# Minibinder variants against the DUF2007 domain-containing protein from Marinitoga

Target sequence: MKKTTKNLNTYIKVEQKYLVKVLDKFRKSKIFSKFFPLGGFPIIAISEDDENMAEEILKSMDIKYEMKRTKKDIIEEMLHF

Starting binder: SSPRALIRILRRGMAKGMRAGKRALIRVFNMMLEDEGELTERKEREVRSKVEALSDDQLRRVVQAAIDFLRAE

Here is the predicted structure of the unmutated complex.
Amino acid sequence: MKKTTKNLNTYIKVEQKYLVKVLDKFRKSKIFSKFFPLGGFPIIAISEDDENMAEEILKSMDIKYEMKRTKKDIIEEMLHF
Amino acid sequence: SSPRALIRILRRGMAKGMRAGKRALIRVFNMMLEDEGELTERKEREVRSKVEALSDDQLRRVVQAAIDFLRAE
């Protein structure tokens, strides 16, 4: 597991079937990331410094994603029923 | 508050029962919002209302999601 000093405060929601591909592309582009499950789908956490490159990658993959930057947004997602 | 402290609050609350678990979840969510400067009286009421409305199964899932998020930080 790679250790980082960056604050991973940007959260990306993608469908499970794309998780491995997205993580691999982020790694190849030197975007440090972690993921965790949330309500049956993964959340990928990255540094806000990497947002633009991450969004370029996600758009190039032509997949559905959401990008969330606050704990308010994550809490709302946890409570989404 | 540290992620470990927040996880401990959640686990202790859930060990005491579903009502204590809901109170712990409300407290943890409010502390997370306060740390970002996003806690208002309106948001506090929204969080409490939504957490109180959770079924037991929903509460378990939300608490586990919160723990998973806090471990990732």
């Amino acid at each position: 597991m790679k250790k980082t000093t960056k604050n991973l405060n940007t959260y990306i929601k993608v469908e499970q079937k794309y998780l491995v591909k997205v993580l691999d592309k982020f790694r190849k582009s030197k975007i440090f990331s972690k993921f965790f499950p949330l309500g049956g789908f993964p959340i990928i956490a990255i540094s806000e410094d990497d947002e633009n490159m991450a969004e370029e990658i996600l758009k190039s993959m032509d997949i559905k994603y959401e990008m969330k930057r606050t704990k308010k947004d994550i809490i709302e997602e946890m409570l989404h029923f | 508050s540290s992620p470990r402290a927040l996880i401990r609050i959640l686990r202790r609350g859930m060990a005491k029962g579903m009502r204590a678990g809901k109170r712990a979840l409300i407290r943890v969510f409010n502390m997370m919002l306060e740390d970002e400067g996003e806690l208002t009286e309106r948001k506090e009421r929204e969080v409490r209302s939504k957490v109180e409305a959770l079924s037991d199964d929903q509460l378990r899932r939300v608490v586990q999601a919160a723990i998973d998020f806090l471990r990732a930080e």

All structures and binding outcomes here were computed, and none was measured.

## Helix 4 and the acidic residues near target Lys71

Round 1 changed binder alanine 65 to tyrosine, in helix 4, where the alanine had grazed target Leu38 and Met78. The variant's predicted engagement with the target faded. It could not be placed reliably, perhaps because a rigid ring fitted poorly here.

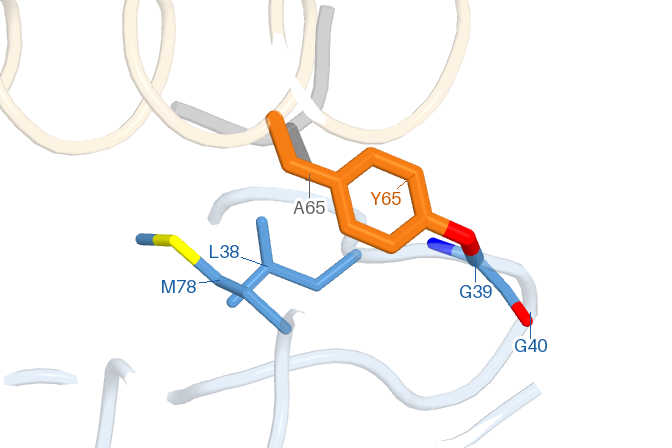
Alanine 65 (gray) to tyrosine (orange), with target Leu38, Gly39, Gly40 and Met78 in blue. In every panel, a dashed line is a polar contact in that particular model; the discussion ignores those that don't recur across predictions.

Round 2 combined glutamate 36 to methionine with aspartate 68 to leucine. Binder Glu36, in helix 2, had rested against target Lys71, while Asp68, in helix 4, brushed target Phe36 and Pro37. For this pair, predicted binding was lower. No dependable pose emerged, and neither replacement could be blamed alone.

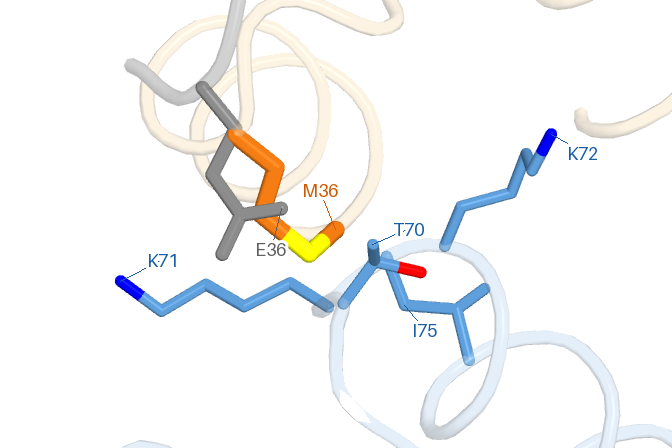
Glutamate 36 to methionine, overlaid on the incumbent's pose, with target Thr70, Lys71, Lys72 and Ile75.

Round 3 changed only glutamate 36 to lysine, beside target Lys71. When this entered the incumbent, modelled binding was weakened. The pose was uncertain, but a positive charge would plausibly repel the target lysine.

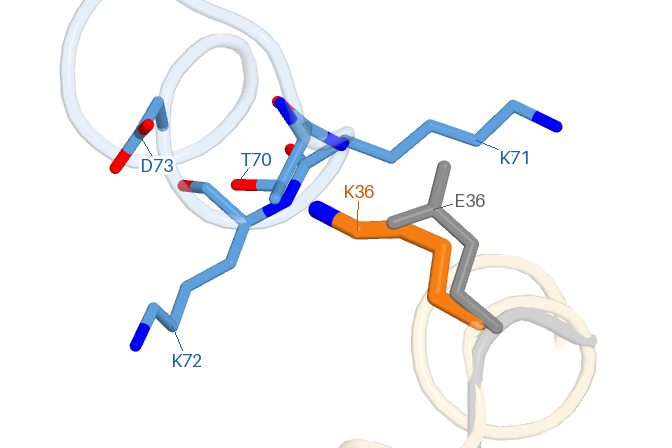
Glutamate 36 to lysine, overlaid on the incumbent's pose, with target Thr70 through Asp73.

Round 4 paired arginine 61 to alanine with phenylalanine 69 to aspartate, both in helix 4. The arginine had no consistent partner, whereas the phenylalanine lay against target Tyr11, Phe36, Lys71, Ile74 and Met78. Predicted engagement fell sharply, leaving no trustworthy pose. Putting a charge into that largely nonpolar patch was the likelier cause, though it was not tested alone.

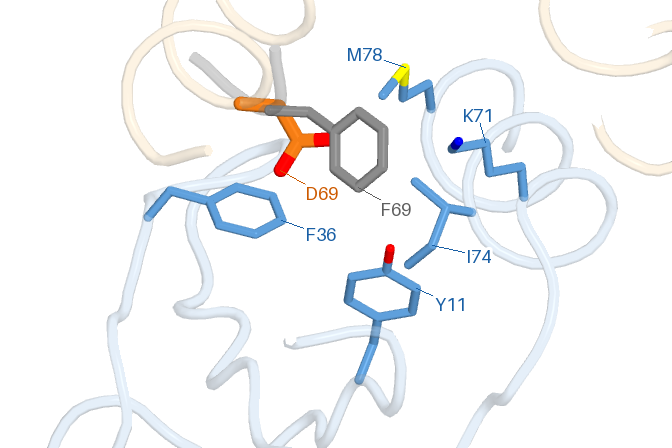
Phenylalanine 69 to aspartate, overlaid on the incumbent's pose, with target Tyr11, Phe36, Lys71, Ile74 and Met78.

Round 5 changed glutamate 36 to glutamine and glutamate 38 to tyrosine. Binder Glu36 had touched target Lys71, while Glu38, in a loop, met target Thr70 and hydrogen-bonded to the Lys72 backbone. Computed binding was lower. The pose was unresolved, but removing both acids probably cost attraction to the target lysines.

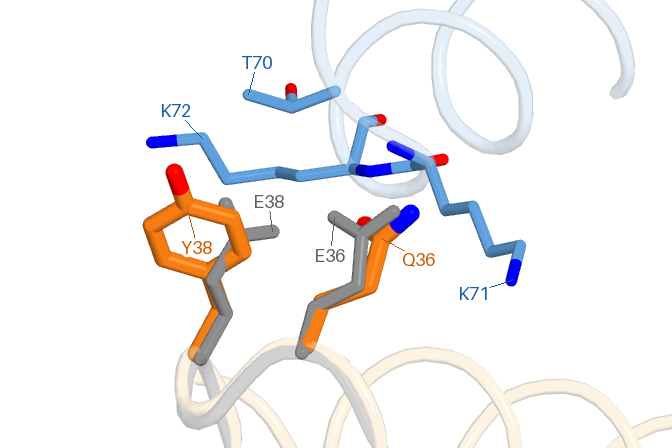
Glutamate 36 to glutamine and glutamate 38 to tyrosine, overlaid on the incumbent's pose, with target Thr70, Lys71 and Lys72.

Round 6 changed glutamate 36 to aspartate, again next to target Lys71. This left predicted binding essentially unchanged, and it was not kept. The aspartate lay against that lysine, forming a salt bridge and a hydrogen bond to its backbone, which suggested that charge mattered more than length.

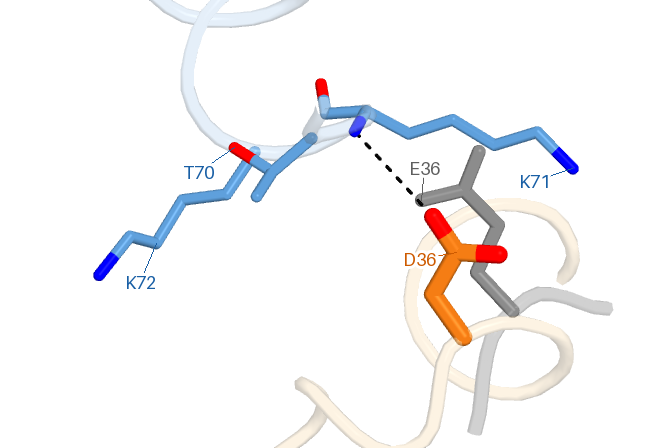
Glutamate 36 to aspartate, with target Thr70, Lys71 and Lys72.

## The nonpolar face and its rim

Round 7 changed valine 62 to alanine in helix 4. The valine had nestled against target Met78, Leu79 and Phe81. The variant's expected engagement faded. Its placement was unreliable, and a lone methyl group was probably too small to fill this hydrophobic space.

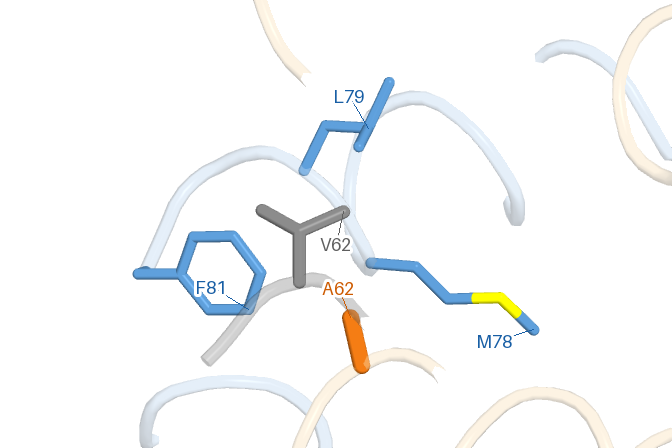
Valine 62 to alanine, with target Met78, Leu79 and Phe81.

Round 8 combined leucine 33 to arginine with leucine 54 to tyrosine. Binder Leu33, in helix 2, had contacted target Lys72 and Ile75, and Leu54, in a loop, met target Phe81. For this pair, predicted binding was lower, with no clear pose. Arginine beside a target lysine may have been unfavorable, but the bulkier tyrosine could also have contributed.

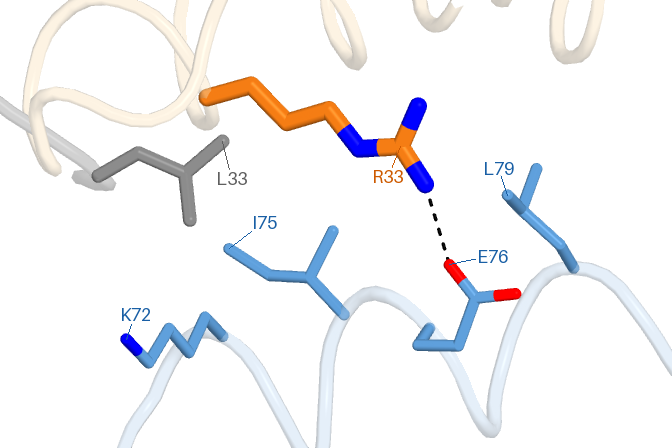
Leucine 33 to arginine, with target Lys72, Ile75, Glu76 and Leu79.

Round 9 changed glutamate 38 to aspartate, shortening the side chain that reached target Thr70 and the Lys72 backbone. Modelled binding was left about the same, and the incumbent stayed. The aspartate only skimmed those residues and lacked the hydrogen bond, so keeping the charge may have sufficed.

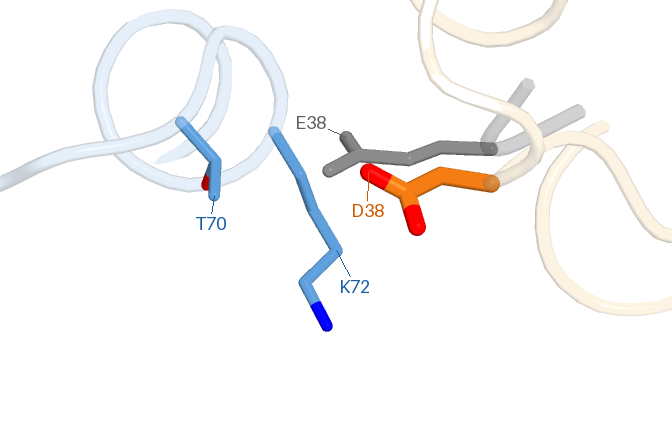
Glutamate 38 to aspartate, with target Thr70 and Lys72.

Round 10 changed methionine 32 to tyrosine in helix 2, where the methionine had leaned on target Lys71 and Ile75. Predicted engagement faded. No reliable pose showed why, though a stiff ring may have adapted less well than a flexible chain.

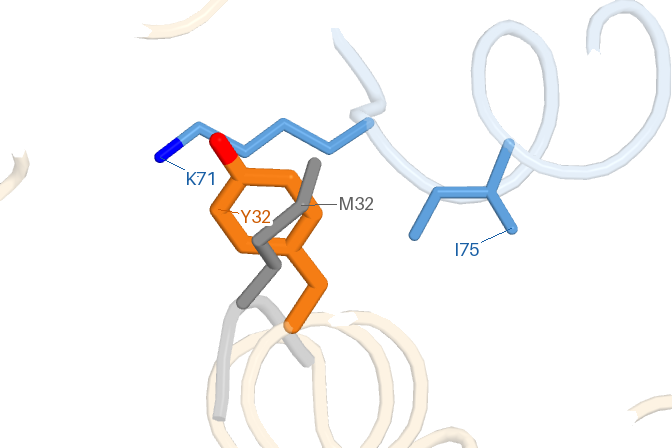
Methionine 32 to tyrosine, with target Lys71 and Ile75.

Round 11 changed aspartate 68 to glycine, removing a side chain that lightly touched target Phe36 and Pro37. Computed binding was steady, so the starting design remained the incumbent. The glycine still brushed target Phe36, while binder Glu38 lost its hold on target Thr70 and Lys72, and binder Lys43 left target Lys72. The aspartate apparently contributed little.

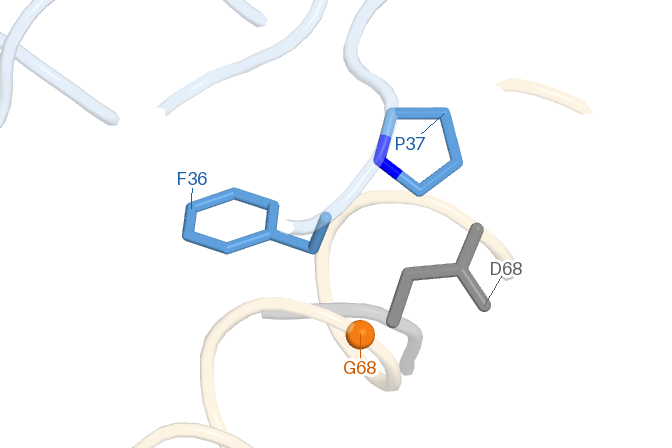
Aspartate 68 to glycine, with target Phe36 and Pro37.

## Along the target helix, from Lys71 to Leu79

Round 12 paired lysine 43 to asparagine with glutamate 73 to glutamine. Binder Lys43, in helix 3, had touched target Lys72 and formed a salt bridge with Glu76, and the binder's terminal Glu73 had formed one with target Lys71. When both entered the incumbent, predicted binding improved, and they were carried forward.

Both salt bridges disappeared. The asparagine still met target Lys72, and the glutamine grazed target Tyr11 and Lys71. Elsewhere, binder Leu54 reached target Leu79 and binder Arg61 reached target Phe81. The binder may have settled more snugly, but the contacts gave no clear explanation, and neither replacement could be credited alone.

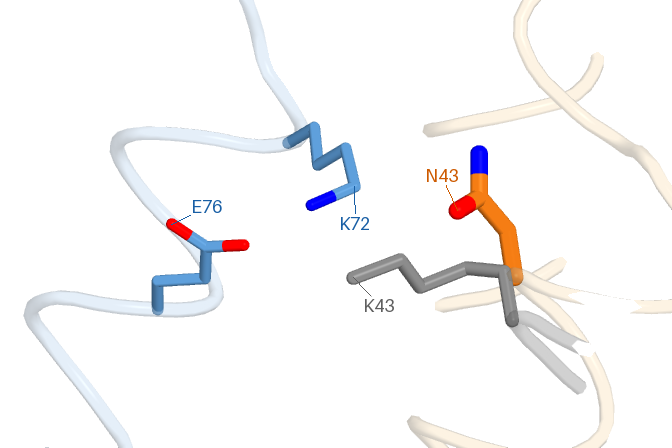
Lysine 43 to asparagine, with target Lys72 and Glu76.

Round 13 changed alanine 65 to lysine, where contact with target Leu38 and Met78 had been marginal. The variant's predicted engagement intensified greatly, and it became the incumbent.

The lysine lay along target Leu38, Gly39 and Met78 and hydrogen-bonded to the backbones of Met78 and His80. Binder Leu33 and Glu38 gained contact with target Lys71, whose backbone now bonded to binder Glu38 instead of Glu36, while binder Ala66 eased away from target Met78. Unlike tyrosine, the slender lysine could probably follow the surface and offer its amine to exposed carbonyls at the end of the target helix.

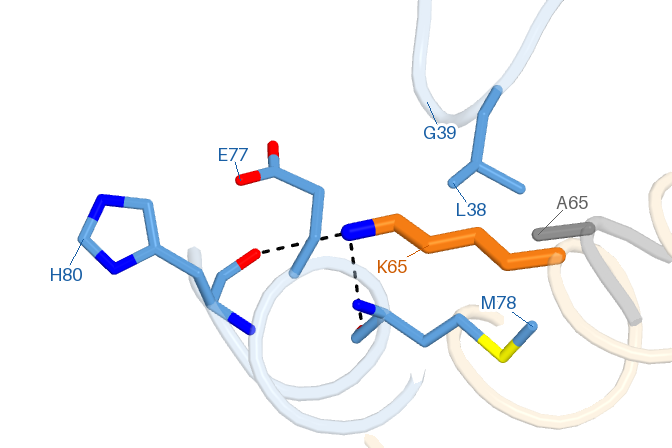
Alanine 65 to lysine, with target Leu38, Gly39, Glu77, Met78 and His80.

Round 14 changed glutamate 38 to tryptophan. The glutamate by then touched target Thr70 and Lys71 and hydrogen-bonded to the Lys71 and Lys72 backbones. For this replacement, predicted binding was much lower. Tryptophan kept only the Thr70 contact, and a salt bridge from binder Glu46 to target Lys72 vanished. A neutral ring presumably could not replace an acid at the start of a helix, where backbone amides need acceptors.

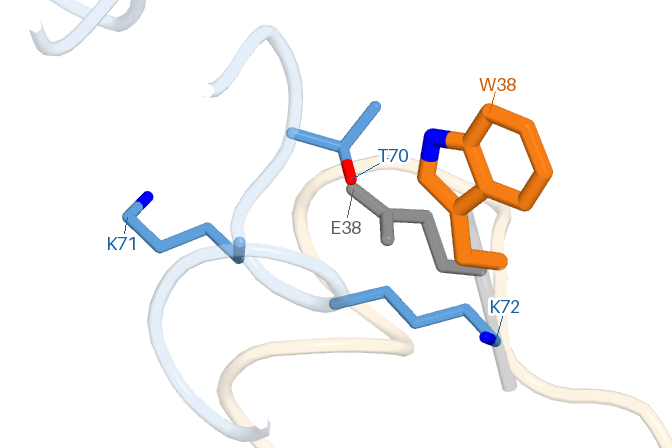
Glutamate 38 to tryptophan, with target Thr70, Lys71 and Lys72.

Round 15 changed phenylalanine 69 to methionine, amid target Tyr11, Phe36, Lys71, Ile74 and Met78. Introducing it weakened modelled binding severely. The methionine missed target Tyr11 and Lys71, and binder Lys65 lost touch with target Gly39. The patch seemed to need the breadth of a ring as well as hydrophobicity.

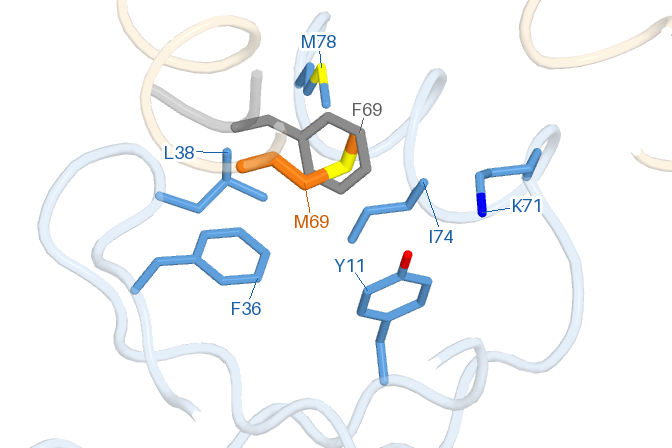
Phenylalanine 69 to methionine, with target Tyr11, Phe36, Leu38, Lys71, Ile74 and Met78.

Round 16 changed alanine 66 to glycine, at a helix 4 position that only brushed target Met78. Expected engagement faded. The contacts were unchanged and did not explain this, though glycine may have destabilized the helix.

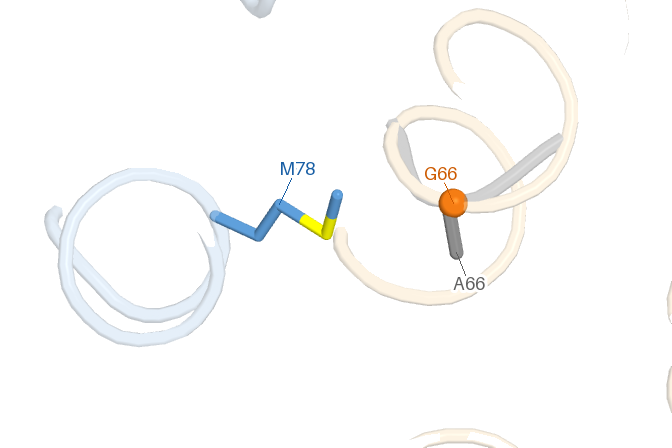
Alanine 66 to glycine, with target Met78.

Round 17 combined glutamate 38 to leucine with leucine 54 to methionine. The glutamate had held target Thr70, Lys71 and Lys72, and the original leucine had met target Leu79 and Phe81. Computed binding was far lower. Binder Leu38 retained only target Thr70, and binder Met54 only target Phe81, while binder Asn43 and Glu46 both lost target Lys72. Round 14 pointed to the missing acid as a likely cause, although the methionine's share was unknown.

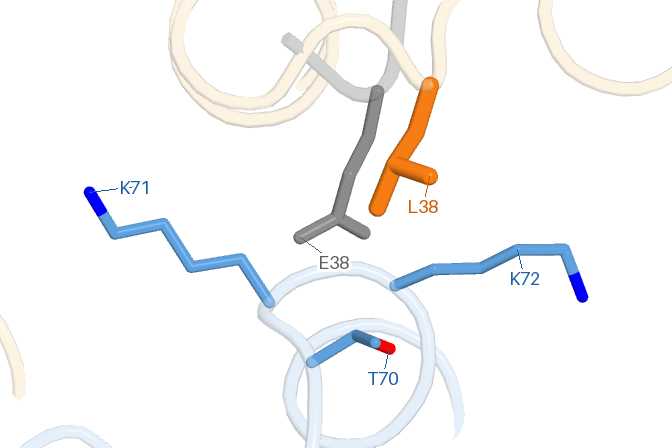
Glutamate 38 to leucine, with target Thr70, Lys71 and Lys72.

Round 18 paired valine 62 to tyrosine with lysine 65 to phenylalanine. The valine had sat against target Met78, Leu79 and Phe81, and the lysine had run past target Leu38 and Gly39 to bond with the Met78 and His80 backbones. Together they weakened predicted binding greatly. No credible pose remained; the rings may have crowded the site, and phenylalanine could not supply the lysine's hydrogen bonds.

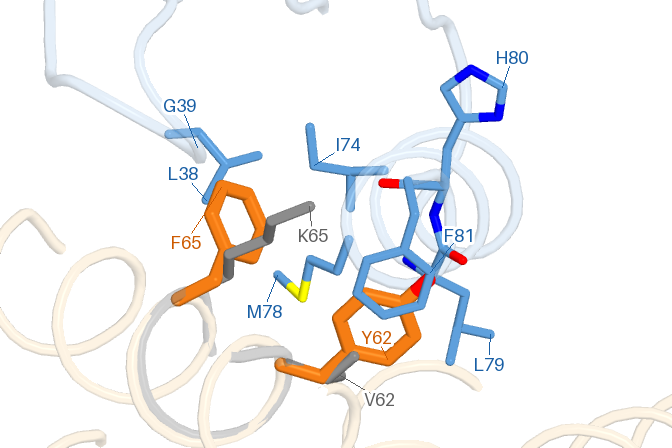
Valine 62 to tyrosine and lysine 65 to phenylalanine, overlaid on the incumbent's pose, with target Leu38, Gly39, Ile74 and Met78 through Phe81.

## The whole interface

The best design came from round 13 and carried lysine 43 to asparagine, alanine 65 to lysine and glutamate 73 to glutamine. It was predicted to bind far better than the start, with a confidently modelled interface.

Final binder: SSPRALIRILRRGMAKGMRAGKRALIRVFNMMLEDEGELTERNEREVRSKVEALSDDQLRRVVQKAIDFLRAQ

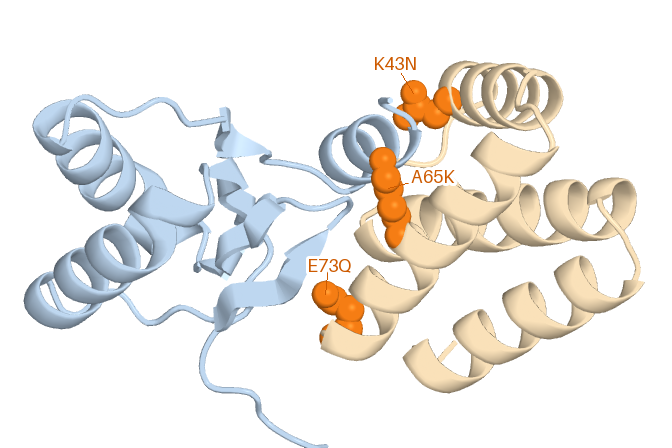
The final complex, with the target pale blue, the binder pale orange and side chains differing from the start as orange spheres.

The predictions favored a nonpolar binder face over target Ile75, Met78, Leu79 and Phe81, supplied by binder Phe29, Met32, Leu33, Leu54 and Val62. They also favored an aromatic ring at binder position 69, a lysine at 65 reaching the backbone at the end of the target helix, and acids at 36 and 38 near target Lys71 and Lys72. Neutral amides at binder positions 43 and 73 were favored as a pair.

The predictions argued against removing the acid at 38, reversing the charge at 36, giving up the ring at 69, shrinking 62, placing aromatic rings at 32 or 65, and putting glycine at 66.